The starting design was a nanobody that sat against its target, a bacterial DUF2185 domain-containing protein, using all three CDR loops and part of its framework. Structures were computed and outcomes came from a prediction model's score for the interface, so nothing here was measured.

The target sequence: MKKFFILGEQIKQLVPSDLGGCFITDRVAVDGQKIGYMYREEADRPEDSGWRFFSGDESQDYIDDLSHTGVYAVNTAANYDPDIIPYLDTPAPCMFEKVDGSHSYQKVESWS

The starting nanobody: EVQLVESGGGLVQAGGSLRLSCVASGITSLSAFMAWYRQPPGNERDWVATIIASFKDYADSVKGRFTVSRDNAKNTLYLQMNSLEPEDTATYYCWDRFRKIWGQGTLVTVSS

Structure prediction before any mutation:
């Protein structure tokens, strides 16, 4: 049984519930790391927001083991790291990384 | 110590294909947050492709021609380059976005 970093009764309503579901790795949801990377992909189902959230220190082998990733409401992700909130209405596809030492994200792309 | 070493570069005719490899050592698994950049002669380093978990994105100039992938069993990141053009001539680098480390680079020269 996983011991989540934030208990369900401690989850506050920070964003609308109709934003849908997302994936969050256990580095965030269990180990309590902040969200260092996130992307939104086109989703096949209306209940899936397309958002996928990561701490940023995950290896690919860690992510390939599906037991390390859970399905959550987007509101739960916002509770783990409220810094994501201003970006949640960005349309798919998009990819963001947290700027070192800040509360802001930048798009992951070549920009001189 | 973690090191990235690119290989697979060389001289190729326009319209041809190459597959670049980036091998990581000093770790048991690649970071999930990897990218390819290139530096044309006399120019700045430009973003080419990003892979975050299974999500992939590409610079407009290479979209549809280049594919990023990985083989975690070999700790190797790949860049498959098809329909090469002379403007693809550059030194190609892999980038571990989490660790902030560059490989040594592999030169690709595309002749007309």
């Amino acid at each position: 049984m996983k011991k989540f970093f934030i208990l369900g009764e401690q989850i506050k309503q920070l964003v609308p519930s109709d934003l849908g579901g997302c994936f969050i790795t256990d580095r965030v949801a269990v180990d309590g790391q902040k969200i260092g990377y996130m992307y939104r992909e086109e989703a096949d189902r209306p209940e899936d927001s397309g958002w996928r959230f990561f701490s940023g220190d995950e290896s690919q082998d860690y992510i390939d083991d599906l037991s390390h990733t859970g399905v959550y409401a987007v509101n739960t992700a916002a509770n783990y790291d409220p810094d994501i909130i201003p970006y949640l209405d960005t349309p798919a596809p998009c990819m963001f990384e947290k700027v070192d030492g800040s509360h802001s994200y930048q798009k992951v792309e070549s920009w001189s | 110590e973690v090191q990235l070493v690119e290989s697979g570069g060389g001289l190729v005719q326009a319209g041809g294909s190459l597959r670049l490899s980036c091998v990581a050592s000093g770790i048991t698994s690649l970071s999930a947050f990897m990218a390819w950049y290139r530096q044309p002669p006399g120019n700045e380093r430009d973003w080419v492709a990003t892979i975050i978990a299974s999500f992939k994105d590409y610079a407009d100039s290479v979209k549809g021609r280049f594919t990023v992938s990985r083989d975690n069993a070999k700790n190797t990141l790949y860049l498959q380059m098809n329909s090469l053009e002379p403007e693809d001539t550059a030194t190609y680098y892999c980038w571990d976005r989490f660790r902030k480390i560059w490989g040594q680079g592999t030169l690709v020269t595309v002749s007309s």

Residues are numbered sequentially along each chain. In CDR1, the binder's L30 and A32 paired their backbones with target Q60 and E58, while F33 rested against target Y37, F54, G56 and E58. CDR2 covered a largely hydrophobic surface that included target Y39, F54, I63 and M95. In CDR3, R97 and K100 formed salt bridges with target E97 and D100. Each new design was built on, and compared with, the best so far, called the baseline.

The first design, A53→V + F98→P, was predicted to bind better. Valine kept alanine's contacts with target F54 and I63 and also reached Y39, plausibly filling more of that hydrophobic patch. Proline stayed against target G56 but touched Y37 in place of D57. Elsewhere, the binder's own Y37 gained a hydrogen bond to target E109. Neither edit can take the credit alone, and both entered the baseline.

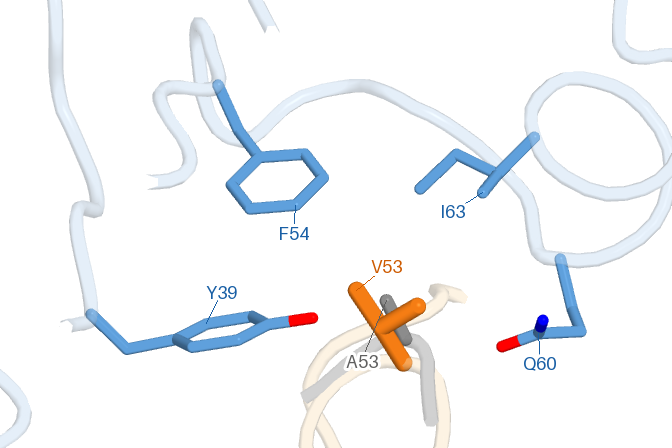
A53→V beside target Y39, F54, Q60 and I63, with the old side chain in gray, the new one in orange and target residues in blue. Only one of the repeated predictions is pictured each time, with dashes for its possible hydrogen bonds; some don't hold up in repeat predictions, and the text doesn't count them.

With P98→L, the modelled interface deteriorated sharply. Proline had nestled against target Y37 and G56, whereas the leucine version could not be placed reliably. Bulk alone seems an unlikely cause, since the larger phenylalanine had fitted here. Perhaps a ring suited this spot better than a branched chain.

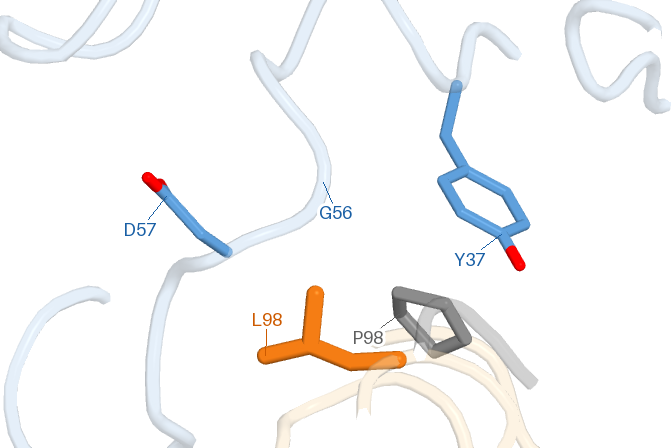
P98→L near target Y37, G56 and D57.

S29→Q + F55→R + K100→G was predicted to weaken binding greatly. In the baseline, S29 hydrogen-bonded to target D61, F55 leaned on target W111, and K100 only grazed target E97 and D100. No dependable arrangement emerged for the new design. A charge beside the hydrophobic surface, an overlong side chain at 29 or a looser CDR3 could each have contributed.

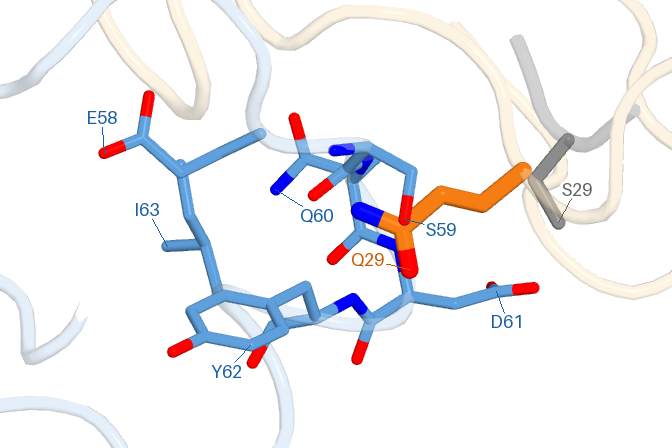
S29→Q, overlaid on the earlier design's pose, beside the target stretch from E58 to I63.

The pair F33→Y + F55→L was far inferior by the score. F33 had lain against target Y37, F54 and G56, and F55 against W111, but the edited binder's position was uncertain. Tyrosine adds a hydroxyl that needs room and a polar partner, which the site may not have offered. Its effect could not be separated from the leucine's.

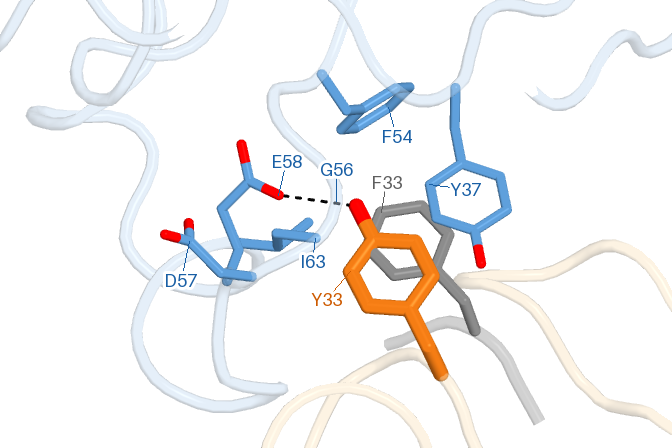
F33→Y among target residues including Y37, F54 and G56.

L30→H + F55→M + R97→K left predicted binding about the same. Histidine preserved the backbone hydrogen bond to target Q60, a bond that needs no particular side chain. Methionine met target Y39 and M95 instead of W111. Lysine retained the salt bridge to target E97, added another to E109 and touched Y37, although P98 lost its hold on that tyrosine. Keeping 55 hydrophobic and 97 positive may explain the tolerance. The baseline stayed as it was.

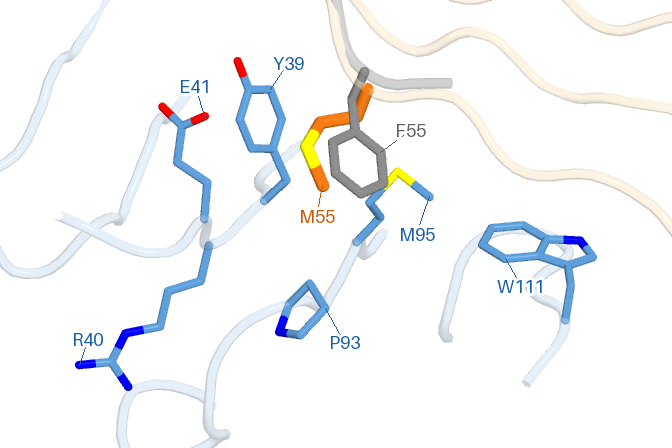
F55→M with target Y39, P93, M95 and W111 nearby.

T50→V + Y58→F + R97→I was expected to hurt badly. The binder's T50 had only brushed target V108, and Y58 had no consistent partner, but R97 had been paired with target E97. Isoleucine cannot make that salt bridge, so the missing charge is a natural suspect. There was no trustworthy model of the complex to check this against.

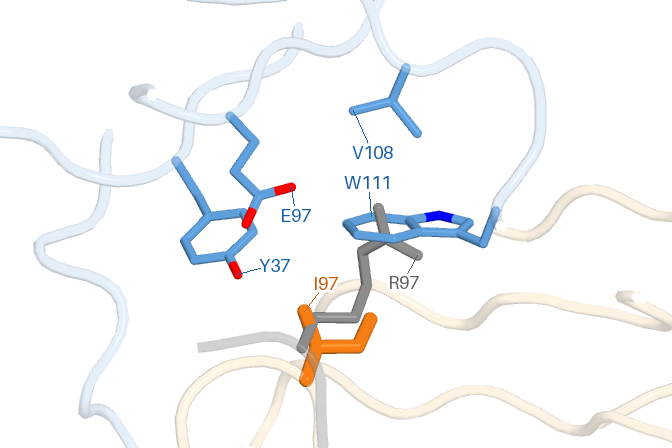
R97→I alongside target Y37, E97, V108 and W111.

The design carrying S31→A + D57→S + R97→F was predicted to bind much worse. Beforehand, S31 had skimmed target E58, S59 and Q60, D57 had touched S110, and R97 had bridged to E97. Afterward, the binder found no convincing placement. Losing the positive charge at 97 again offered a possible explanation, though again other edits came with it.

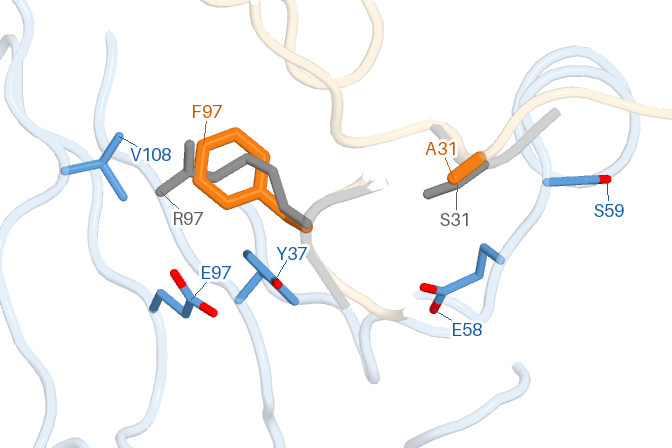
R97→F and S31→A with target Y37, E58, S59, E97 and V108.

Under F33→W + I52→M + F55→Y, the modelled interface deteriorated greatly. Tryptophan kept target Y37 but gave up F54 and G56 for W111. Methionine traded target M95 for Y39 and F54, while tyrosine moved from W111 to M95. The binder's W47, T50 and R97 also picked up target W111, and its Y37 lost the hydrogen bond to E109. This broad rearrangement suggests that the larger rings did not fit the existing packing, despite the new contacts.

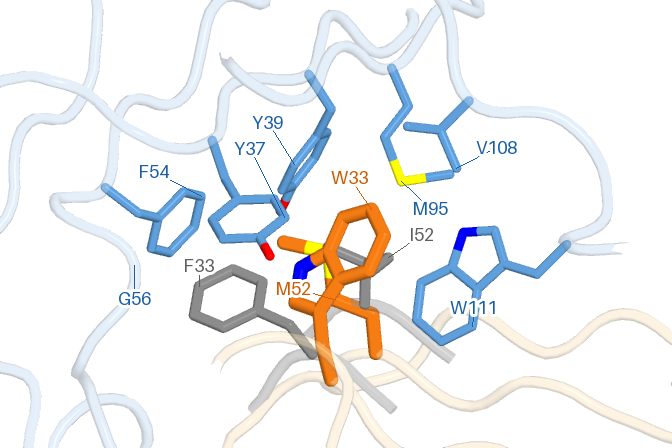
F33→W and I52→M amid target Y37, Y39, F54, M95 and W111.

S29→T + S31→G brought a large drop in predicted binding. S29 had supplied a hydrogen bond to target D61, and S31 had sat lightly beside E58 through Q60. Their replacements gave no reliable complex. A branched threonine or a flexible glycine might have disturbed the loop shape that let CDR1 pair its backbone with the target's.

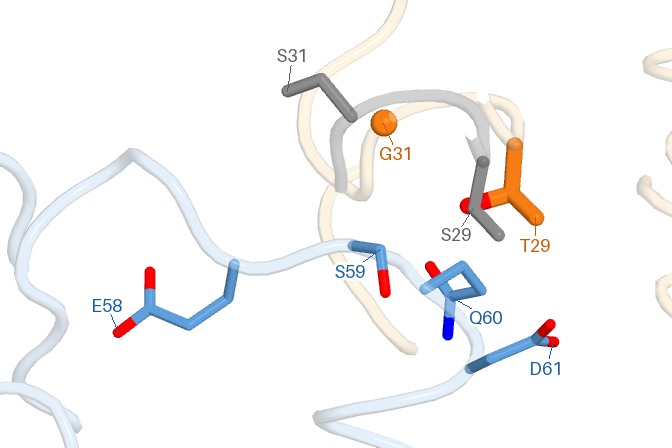
S31→G and S29→T along target E58, S59, Q60 and D61.

The single edit I52→L was predicted to strengthen binding. Isoleucine had touched target M95, while leucine reached both M95 and V108, and the binder's F55 gained contact with target P93. The two side chains have the same size but branch at different points, so a better match in shape is the likely explanation. L52 joined V53 and P98 in the baseline.

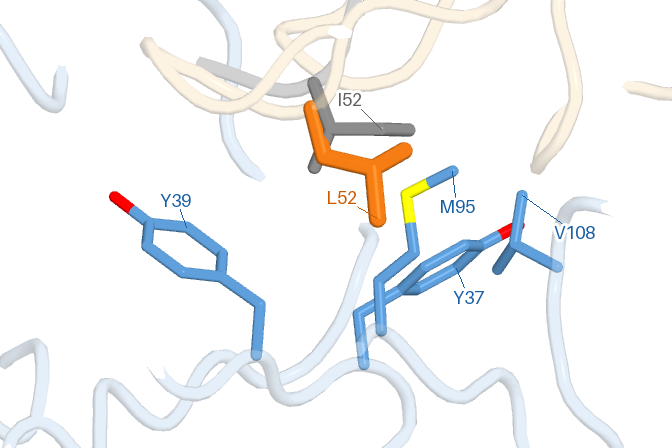
I52→L next to target Y37, Y39, M95 and V108.

By the score, T50→Y was inferior. Tyrosine kept threonine's contact with target M95 and added V108. However, the binder's F33 left target F54 and G56 and touched M95 instead. The big ring at 50 seems to have gained its contact at a neighbour's expense, and threonine was retained.

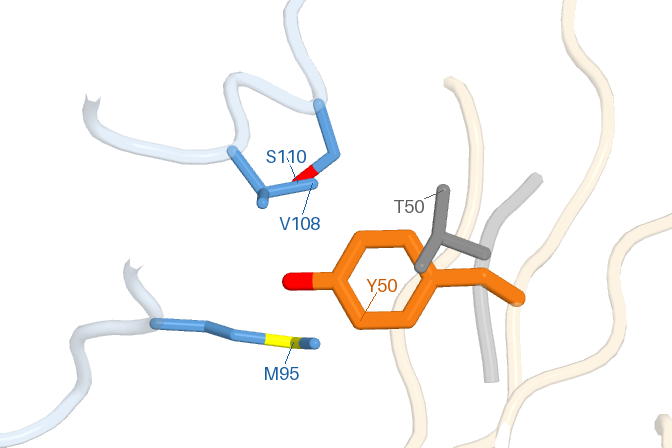
T50→Y beside target M95, V108 and S110.

L52→M + F55→I made little difference to predicted binding. Methionine held on to target M95 and exchanged V108 for Y37 and Y39, aromatic partners that suit its flexible, sulfur-containing chain. Isoleucine kept phenylalanine's contacts with target Y39 and M95 but lost P93. Gains and losses may have cancelled, and the baseline did not change.

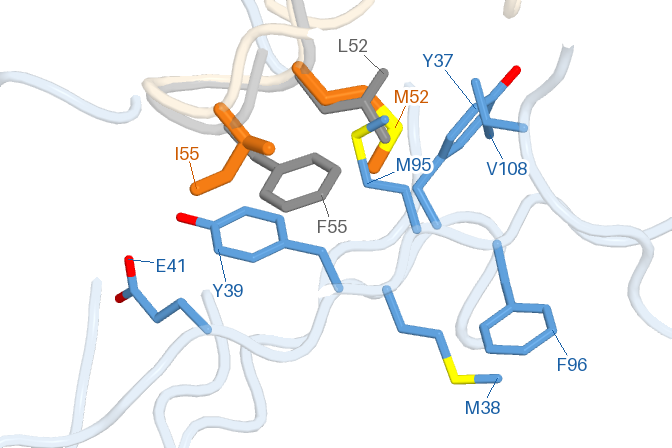
L52→M and F55→I near target Y37, Y39, M95 and V108.

A32→G + F55→I was expected to hurt severely. A32 had shared a backbone hydrogen bond with target E58, and F55 had covered Y39, P93 and M95, but the new contacts could not be established. Since I55 had been tolerated alongside M52, suspicion falls on glycine. It can form the same backbone bond, yet its flexibility may have made the required loop shape harder to hold.

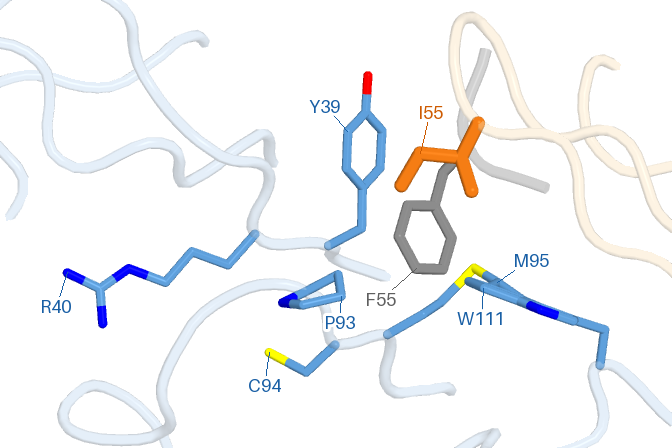
F55→I facing target Y39, P93, M95 and W111.

With T50→R + V53→Y + R97→D, the nanobody was predicted to bind far worse. T50 had touched target M95, V53 had fitted against Y39, F54 and I63, and R97 had paired with E97. The edited design had no well-defined position on the target. Crowding at 50 and 53 was one plausible cause, and repulsion between the new aspartate and target E97 was another.

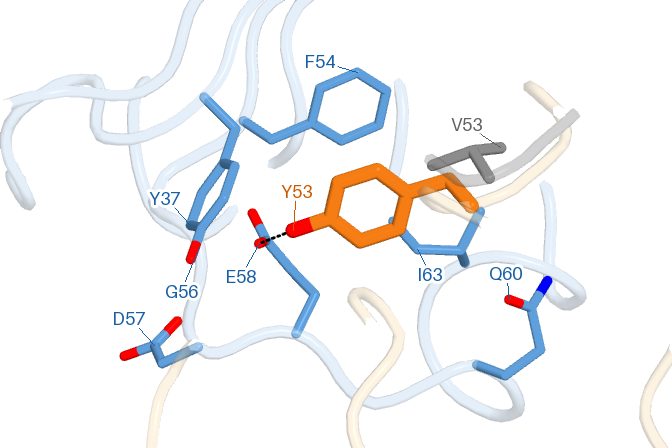
V53→Y among target residues including Y37, F54, Q60 and I63.

F55→T + W95→I came out roughly level by the score. Threonine still touched target Y39 and M95, though not P93, so an aromatic ring at 55 appeared dispensable. The binder's position 95 had no lasting contact with the target as either tryptophan or isoleucine, which may be why it tolerated the swap. Neither edit was kept.

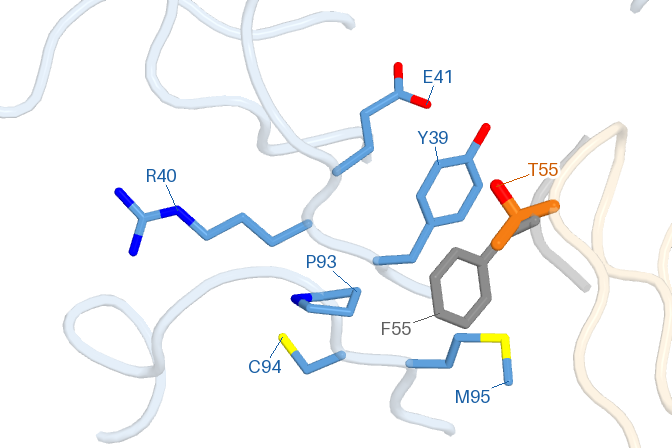
F55→T close to target Y39, P93 and M95.

L52→M + F55→I + D57→S improved the modelled interface. Methionine again exchanged target V108 for Y37 and Y39 while keeping M95, and isoleucine kept Y39 and M95 while swapping P93 for W111. In the baseline, D57 had rested on target M95. Serine instead hydrogen-bonded to the backbone of target E109 and touched S110. Farther away, the binder's N72 gained a hydrogen bond to target D61, and R70 lost its own to Q60.

Because L52→M + F55→I alone had been neutral, D57→S made the difference in this setting. A small, uncharged hydroxyl probably suited the surroundings of acidic E109 better than a carboxylate did. Its earlier appearance with S31→A + R97→F shows how a useful edit can be hidden in a poor combination. All three edits were carried forward.

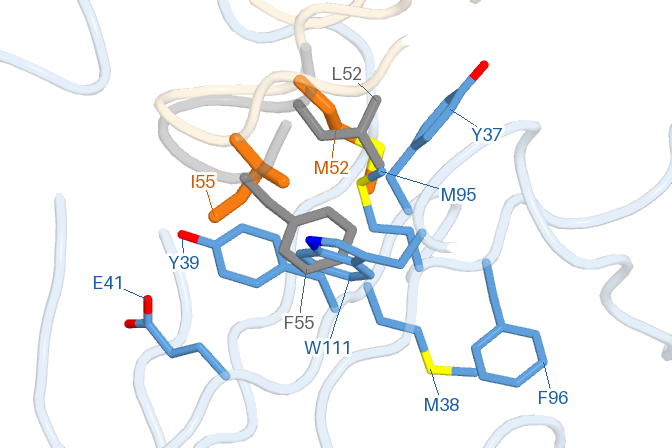
L52→M and F55→I with target Y37, Y39, M95 and W111.

That design was the best overall and was predicted to bind far better than the start. It differed from the original by I52→M + A53→V + F55→I + D57→S + F98→P, and its interface was modelled with confidence.

The final nanobody: EVQLVESGGGLVQAGGSLRLSCVASGITSLSAFMAWYRQPPGNERDWVATIMVSIKSYADSVKGRFTVSRDNAKNTLYLQMNSLEPEDTATYYCWDRPRKIWGQGTLVTVSS

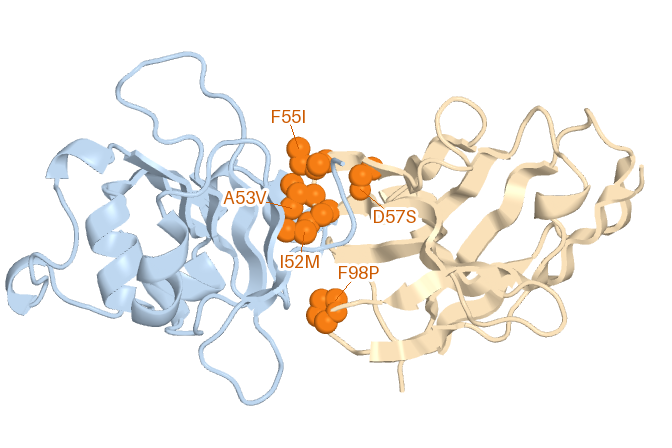
The whole final complex, with the target in pale blue, the binder in pale orange and side chains that differ from the start as orange spheres.

Against this target, the predictions favored a hydrophobic centre built mostly from moderately sized side chains. Binder F33 covered target Y37, F54 and G56, with P98 alongside. Leucine or methionine at 52 and valine at 53 suited the surface around target Y39, M95 and I63, while 55 accepted phenylalanine, methionine, isoleucine or threonine in the right company.

Around that centre, they favored polar partners for the target's acidic residues: S29 and N72 for target D61, the backbone at 30 and 32 for Q60 and E58, and binder Y37, T50 and S57 for E109. A positive side chain at 97 met target E97, as K100 met D100. The changes to avoid were leucine at 98 and tyrosine at 50. With less certainty, because they came only in combinations, the predictions also argued against enlarging F33, putting glycine at 31 or 32, and removing the positive charge at 97.